A loop phenylalanine with an arginine beside it stands out at the binding site of the target, a Galaxin-like repeats domain-containing protein from Ridgeia piesscesae. The rest of the site lies mostly on strands rich in aromatic and aliphatic side chains. All structures and changes in binding described here come from computation, not experiment.

Target sequence: MSRLQLVLCGLLLIACGSEGWFSDRKECSGTPYNSFTHLCCSDTLHEKTGFNDCCQGELYDKRTAFCWMSYSLMSYTLKCSGKPYHFRKEKCCGGQIMPTYDPSVDCCDGQIIDTSKYVCQKGNVKPL

Starting design, a 76-residue minibinder: QNFNLYKPVDNEEEFQEYKKEIIEKIKEVAKEYGISEKITNQMISYVKSKPLEESDEMTEPIQFLLQYYVQKLEEQ

Folding the sequences together gives this model.
Amino acid sequence: MSRLQLVLCGLLLIACGSEGWFSDRKECSGTPYNSFTHLCCSDTLHEKTGFNDCCQGELYDKRTAFCWMSYSLMSYTLKCSGKPYHFRKEKCCGGQIMPTYDPSVDCCDGQIIDTSKYVCQKGNVKPL
Amino acid sequence: QNFNLYKPVDNEEEFQEYKKEIIEKIKEVAKEYGISEKITNQMISYVKSKPLEESDEMTEPIQFLLQYYVQKLEEQ
Repeated sequence: MSRLQLVLCGLLLIACGSEGWFSDRKECSGTPYNSFTHLCCSDTLHEKTGFNDCCQGELYDKRTAFCWMSYSLMSYTLKCSGKPYHFRKEKCCGGQIMPTYDPSVDCCDGQIIDTSKYVCQKGNVKPL
Repeated sequence: QNFNLYKPVDNEEEFQEYKKEIIEKIKEVAKEYGISEKITNQMISYVKSKPLEESDEMTEPIQFLLQYYVQKLEEQ
């Protein structure tokens, strides 16, 4: 929309003949709110945090979960020998949880290795 | 196993090529590890349905699902 069209529509509210961008109110259980700053989830208003969202009426944190196909809330949780870990922060190496972003360690064929002393080549631990 | 599929894209042409790469990776992993055709097709449909403006949020669910199912199949 051009700047001129927005100004004319704003100045001629009645002449627009619609509740288009002048009727920008969204409602949460009958309560108007600003969708740029808040979200409505299960009839409750929440401030947007940059990482919260709503999946089938359940408020969740996008850093720890996602709304699969718009209806199935799925946690980014995996298991390592029965212990839970976060897919984005850790990984499972031979039954042991290790951090994903730590360049001093690596996982080689189920073994955690010290990368200052070893390298993993095609699944084999080799001294440097 | 790490399925790092993220690739920054700036336009529709790059995005369509990126989608093809992700879909091919989904098929490769599914064939290698025996992920069911139903689950494979759901992942492919998800990728095909995503517009460019959702590119940054498209990849991570796929990376997780691939790792989740590979892990489950290896634990059998």

The binder's third helix makes most of the starting contacts, with help from its second. Every edit is to the binder, and each variant is compared with the best design so far, the incumbent.

The first variant has tyrosine in place of Phe64 and arginine in place of Gln71, both on the third helix. Predicted binding is greatly reduced. Phe64 originally rests among target Phe66, Tyr76, Thr77, Leu78 and Phe87, while Gln71 hydrogen-bonds to the backbone of target Lys79. The variant has no reliable placement, so the two edits' effects cannot be separated.

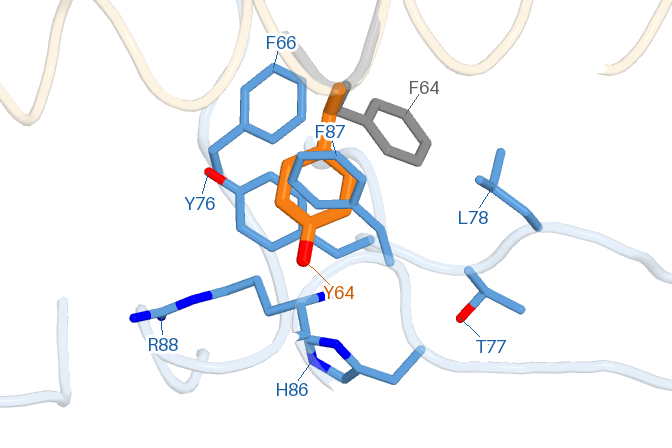
Tyrosine in place of Phe64, overlaid on the earlier pose near target Phe66, Leu78 and Phe87, with the old side chain gray, the new one orange and target residues blue. Each close-up shows one of several predicted models, with close polar atoms joined by dashes; only those that persist from model to model count as bonds in the text.

Phenylalanine in place of Glu60, with proline in place of Phe64, gives a far poorer predicted binder. No convincing complex forms. The edits remove both the aromatic ring at 64 and Glu60's salt bridge to target Arg88, and proline may also distort the helix.

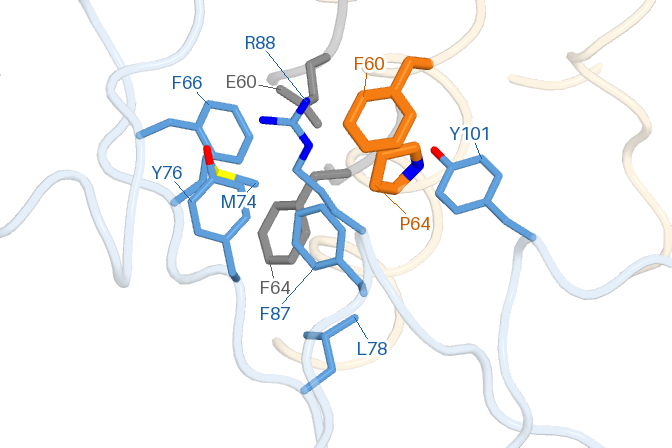
Phenylalanine at 60 and proline at 64, with target Phe66, Tyr76, Phe87 and Arg88.

Next come arginine in place of Gln42, on the second helix, and lysine in place of Pro61, on the third. The pair is computed to be favorable and becomes the incumbent. Arg42 keeps the contact with target Met69 and adds a hydrogen bond to target Tyr71. Lys61 lies against target Phe66, as proline did, and may suit the helix better. Elsewhere, binder Asn2 gains a hydrogen bond to the backbone of target Cys92. Neither edit can be credited individually.

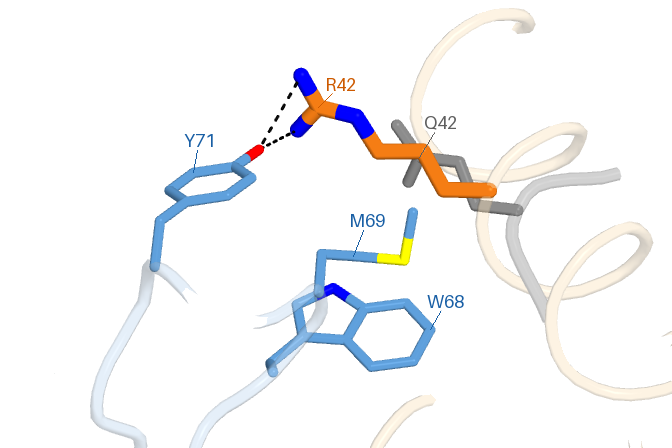
Arginine in place of Gln42, with target Trp68, Met69 and Tyr71.

With methionine in place of Phe64, predicted affinity is much lower. The incumbent's ring touches target Phe66, Met74, Tyr76, Leu78 and Phe87, whereas the variant finds no dependable pose. Methionine is also nonpolar, so the pocket seems to need a flat, rigid ring as well.

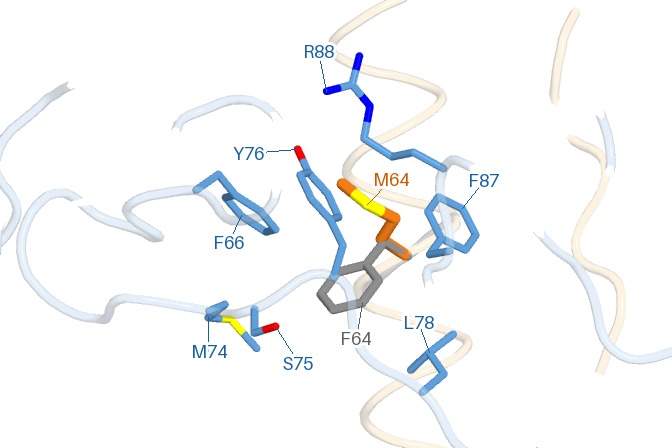
Methionine in place of Phe64, overlaid on the earlier pose near target Phe66, Met74 and Phe87.

A variant with phenylalanine in place of loop residue Asn2 and valine in place of Phe64 scores far below the incumbent. Its position on the target is uncertain. Phenylalanine has no side-chain group to bond with the backbone of target Cys92, and valine is probably too small for the pocket, but their shares in the loss are unknown.

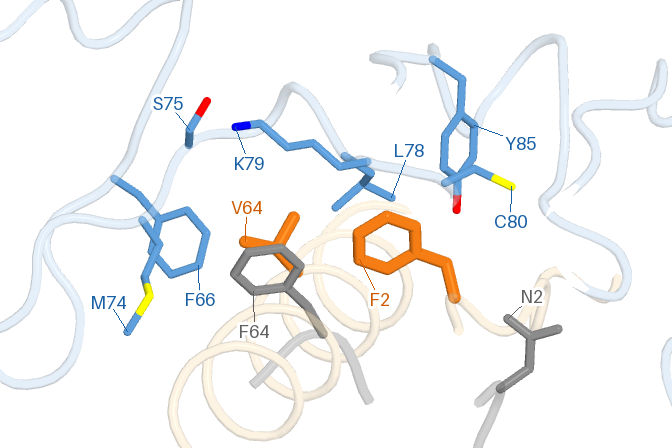
Phenylalanine at 2 and valine at 64, with target Phe66, Met74, Leu78 and Tyr85.

Tyrosine in place of Phe64, this time alone, is computed to be unfavorable. The ring keeps its neighbors, and the new side chain hydrogen-bonds to the backbone of target Ser75. However, binder Met43 loses target Trp68 and binder Gln71 loses target Leu78. Accommodating the hydroxyl may cost more in packing and desolvation than its bond returns.

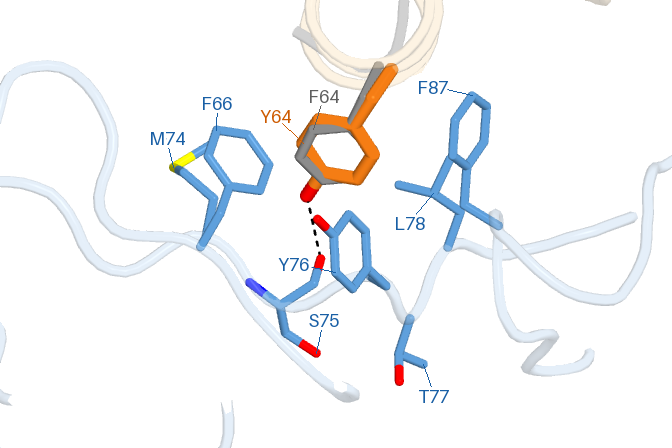
Tyrosine in place of Phe64, with target Phe66, Ser75, Tyr76 and Phe87.

Alanine in place of Arg42 leaves predicted binding essentially unchanged, and the incumbent stays. The hydrogen bond to target Tyr71 disappears, while alanine touches target Trp68 and Met69 and binder Tyr69 gains a hydrogen bond to that tryptophan. Arginine's bond therefore appears dispensable.

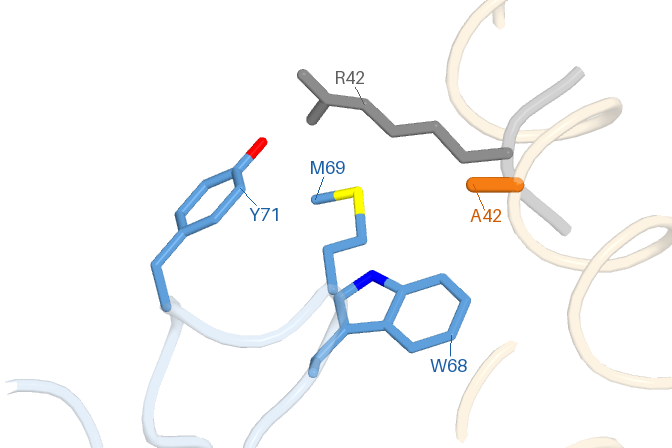
Alanine in place of Arg42, with target Trp68, Met69 and Tyr71.

Combining leucine in place of Arg42 with alanine in place of Leu65 yields a poorer predicted binder. Leu42 meets target Tyr71 instead of Met69. On the third helix, Ala65 still touches target Trp68 and Met74 but no longer reaches Phe66, and binder Tyr68 loses target Leu78. Since position 42 tolerates alanine, thinner packing at 65 is the likelier cause, though it is not isolated.

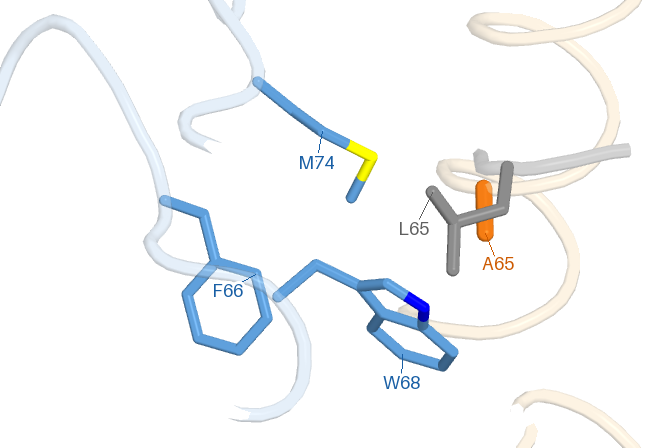
Alanine in place of Leu65, with target Phe66, Trp68 and Met74.

With valine in place of Glu60, predicted binding is improved, and this variant takes over as incumbent. Valine gives up the salt bridge to target Arg88 but still rests against that residue. Binder Glu57 now supplies the salt bridge, and binder Gln63 gains contact with target Phe87. A plausible reading is that nonpolar packing suits position 60 while a nearby acid satisfies the arginine.

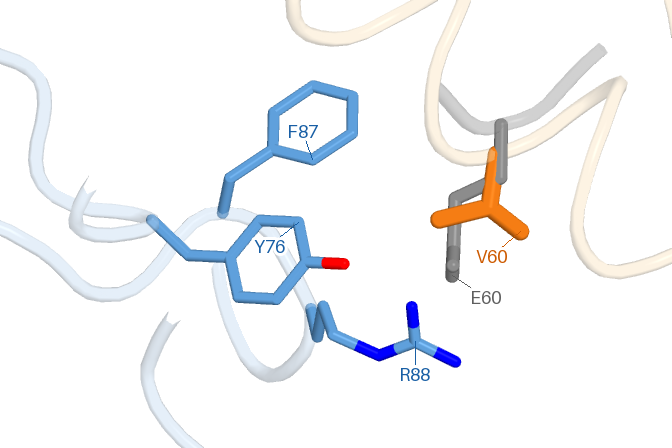
Valine in place of Glu60, with target Tyr76, Phe87 and Arg88.

Lysine in place of Glu37, on the second helix, scores about level with the incumbent and is not kept. Neither side chain makes lasting contact with the target, which probably explains why the charge reversal matters so little.

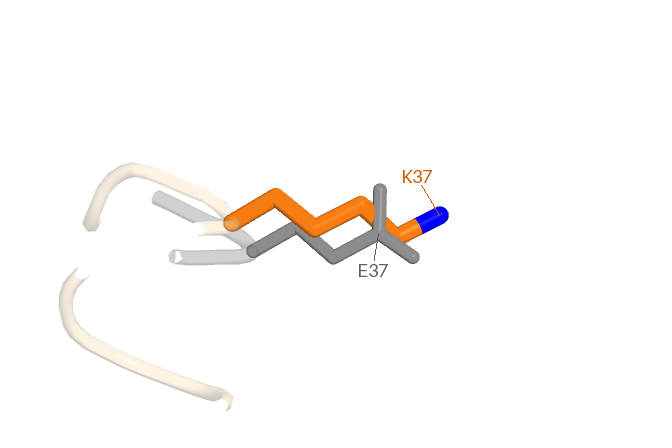
Lysine in place of Glu37, with no target residue close enough to be drawn.

Glutamate in place of Gln63, on the third helix, makes no clear difference to predicted affinity and is set aside. Both residues lie against target Phe87, suggesting that their shared shape counts for more than charge here.

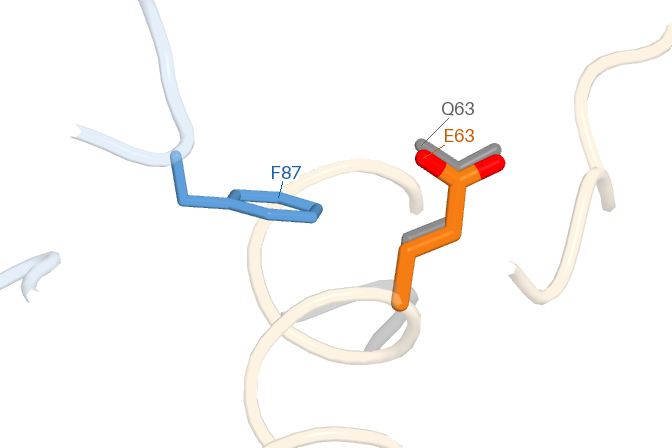
Glutamate in place of Gln63, beside target Phe87.

Glutamine in place of Arg42, together with valine in place of Thr59 on the third helix, gives a better predicted binder. Both edits carry forward. By this stage Arg42 touches only target Met69, and the restored glutamine does the same. Neither threonine nor valine at 59 steadily engages the target, so the contacts do not explain the gain.

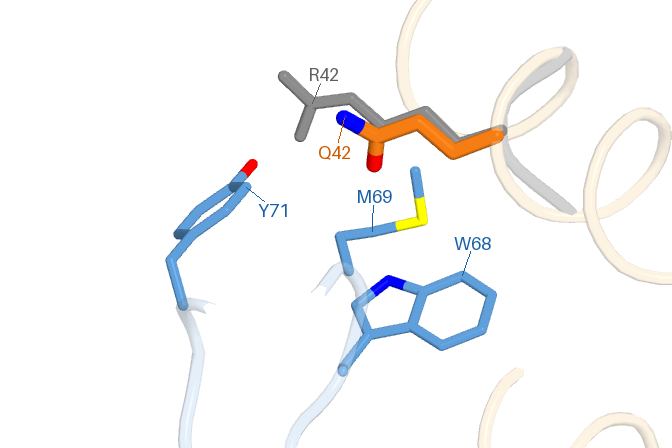
Glutamine in place of Arg42, with target Trp68, Met69 and Tyr71.

Lysine in place of Glu37 is tried on this new incumbent, and predicted binding is practically unchanged. The position again has no persistent target partner, and glutamate stays.

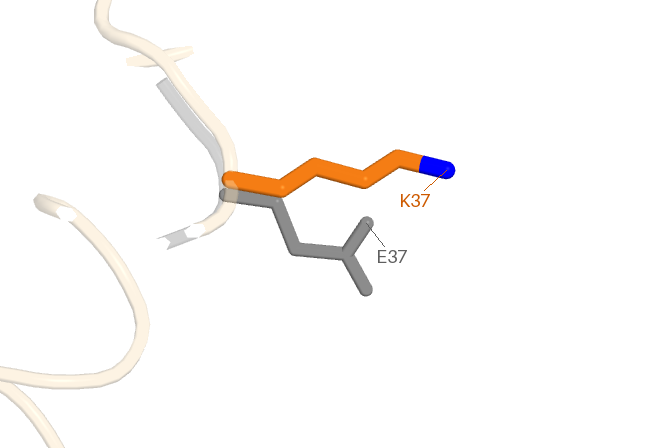
Lysine in place of Glu37, shown without target residues because none is near.

Aspartate in place of Val60, paired with glutamate in place of Lys61, is computed to be strongly unfavorable. In the incumbent, Val60 covers target Phe87 and Arg88, and Lys61 leans on target Phe66. The variant cannot be placed with confidence. Adjacent carboxylates may be costly to bury against these rings, even with an arginine nearby.

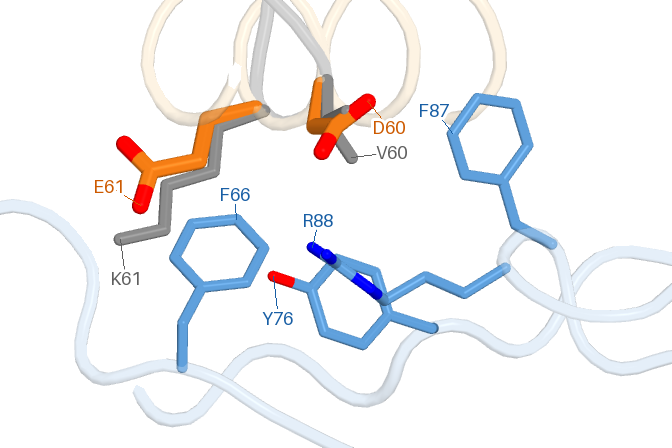
Aspartate at 60 and glutamate at 61, overlaid on the earlier pose near target Phe66, Phe87 and Arg88.

Predicted affinity is far lower with glutamate in place of Tyr46, on the second helix, and leucine in place of Phe64. Glu46 abandons tyrosine's contact with target Trp68. Leu64 retains target Tyr76 and Leu78 but loses Phe66, Met74, Ser75 and Phe87. The binder shifts, and its Gln67 leaves target Leu78 and Phe87. New contacts elsewhere apparently cannot make up for the missing aromatic rings.

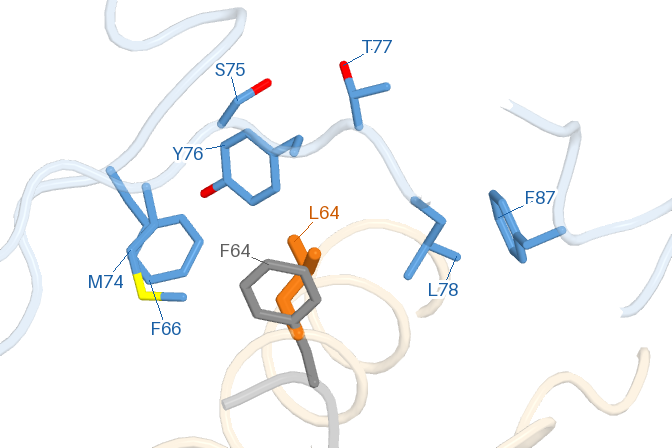
Leucine in place of Phe64, with target Phe66, Tyr76, Leu78 and Phe87.

Threonine in place of Gln42, with asparagine in place of Tyr68 on the third helix, scores far below the incumbent. No trustworthy pose emerges. Gln42 previously touched target Met69, and Tyr68 spanned target Met74 and Leu78. Given the tolerance seen at 42, putting a small polar residue over that nonpolar surface at 68 is the more probable cause.

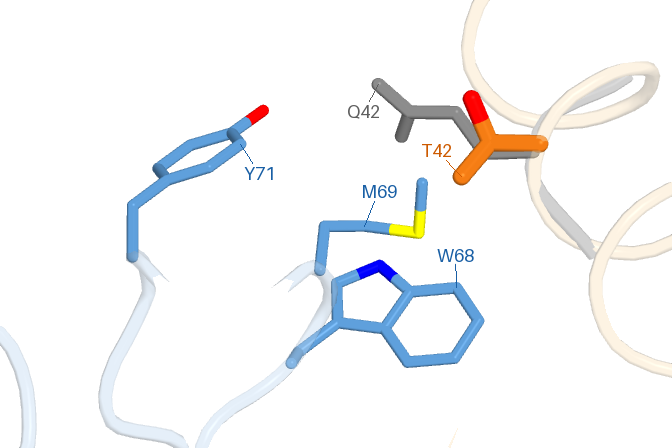
Threonine in place of Gln42, overlaid on the earlier pose near target Trp68, Met69 and Tyr71.

With valine in place of Leu65 and valine in place of Tyr68, predicted binding is reduced. Val65 keeps target Phe66 and Trp68, but neither valine reaches target Met74, and Val68 only grazes target Leu78. Binder Gln67 and Gln71 also lose packing against target Phe87 and Lys79, respectively. The shorter side chains seem to leave the interface underfilled, and the incumbent stands.

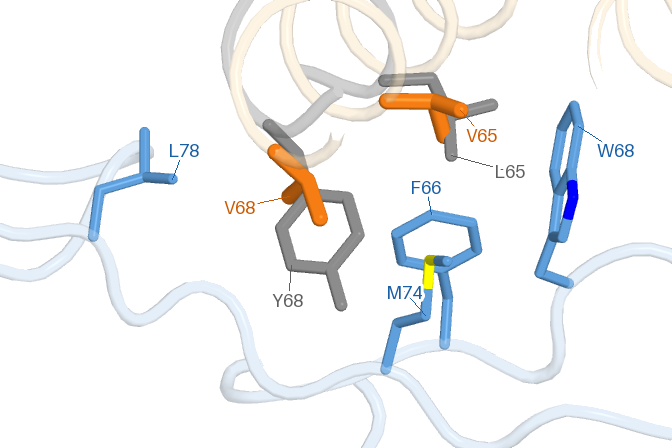
Valines at 65 and 68, with target Phe66, Trp68, Met74 and Leu78.

The best design overall has valine in place of Thr59, valine in place of Glu60 and lysine in place of Pro61. It is a far better predicted binder than the start, and its interface is modelled with confidence.

Final design: QNFNLYKPVDNEEEFQEYKKEIIEKIKEVAKEYGISEKITNQMISYVKSKPLEESDEMVVKIQFLLQYYVQKLEEQ

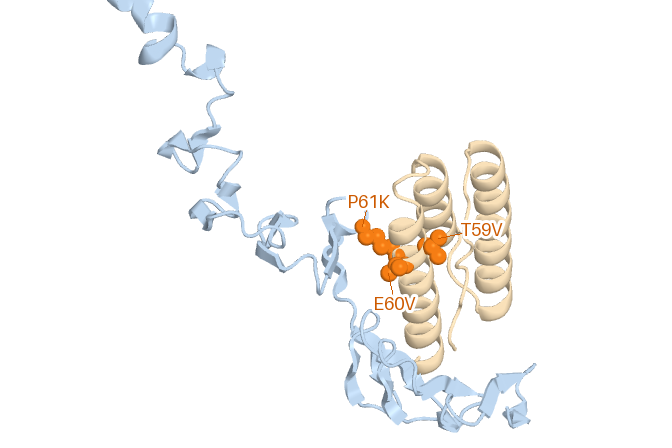
The final complex, with the target pale blue, the binder pale orange and side chains that differ from the start as orange spheres.

The predictions favor a binder whose helix sets Phe64 among target Phe66, Met74, Ser75, Tyr76, Leu78 and Phe87. Every variant replacing it fares worse, including the single edits to methionine and tyrosine. Large hydrophobic side chains appear to suit the surrounding surface, although the evidence comes from paired edits: binder Leu65 on target Phe66, Trp68 and Met74, binder Tyr68 on target Met74 and Leu78, and binder Tyr46 on target Trp68.

Beside target Phe87 and Arg88, the models prefer a compact nonpolar residue at binder position 60, with Glu57 providing the salt bridge. The binder's Lys61 and Val59 belong to favorable pairs but are not tested alone, and its Asn2 and Gln71 add hydrogen bonds to the target backbone. Binder positions 37, 42 and 63 tolerate the single edits tried. The changes to avoid, as predicted, are replacing Phe64, shrinking the hydrophobic residues around it, and placing acids at both 60 and 61.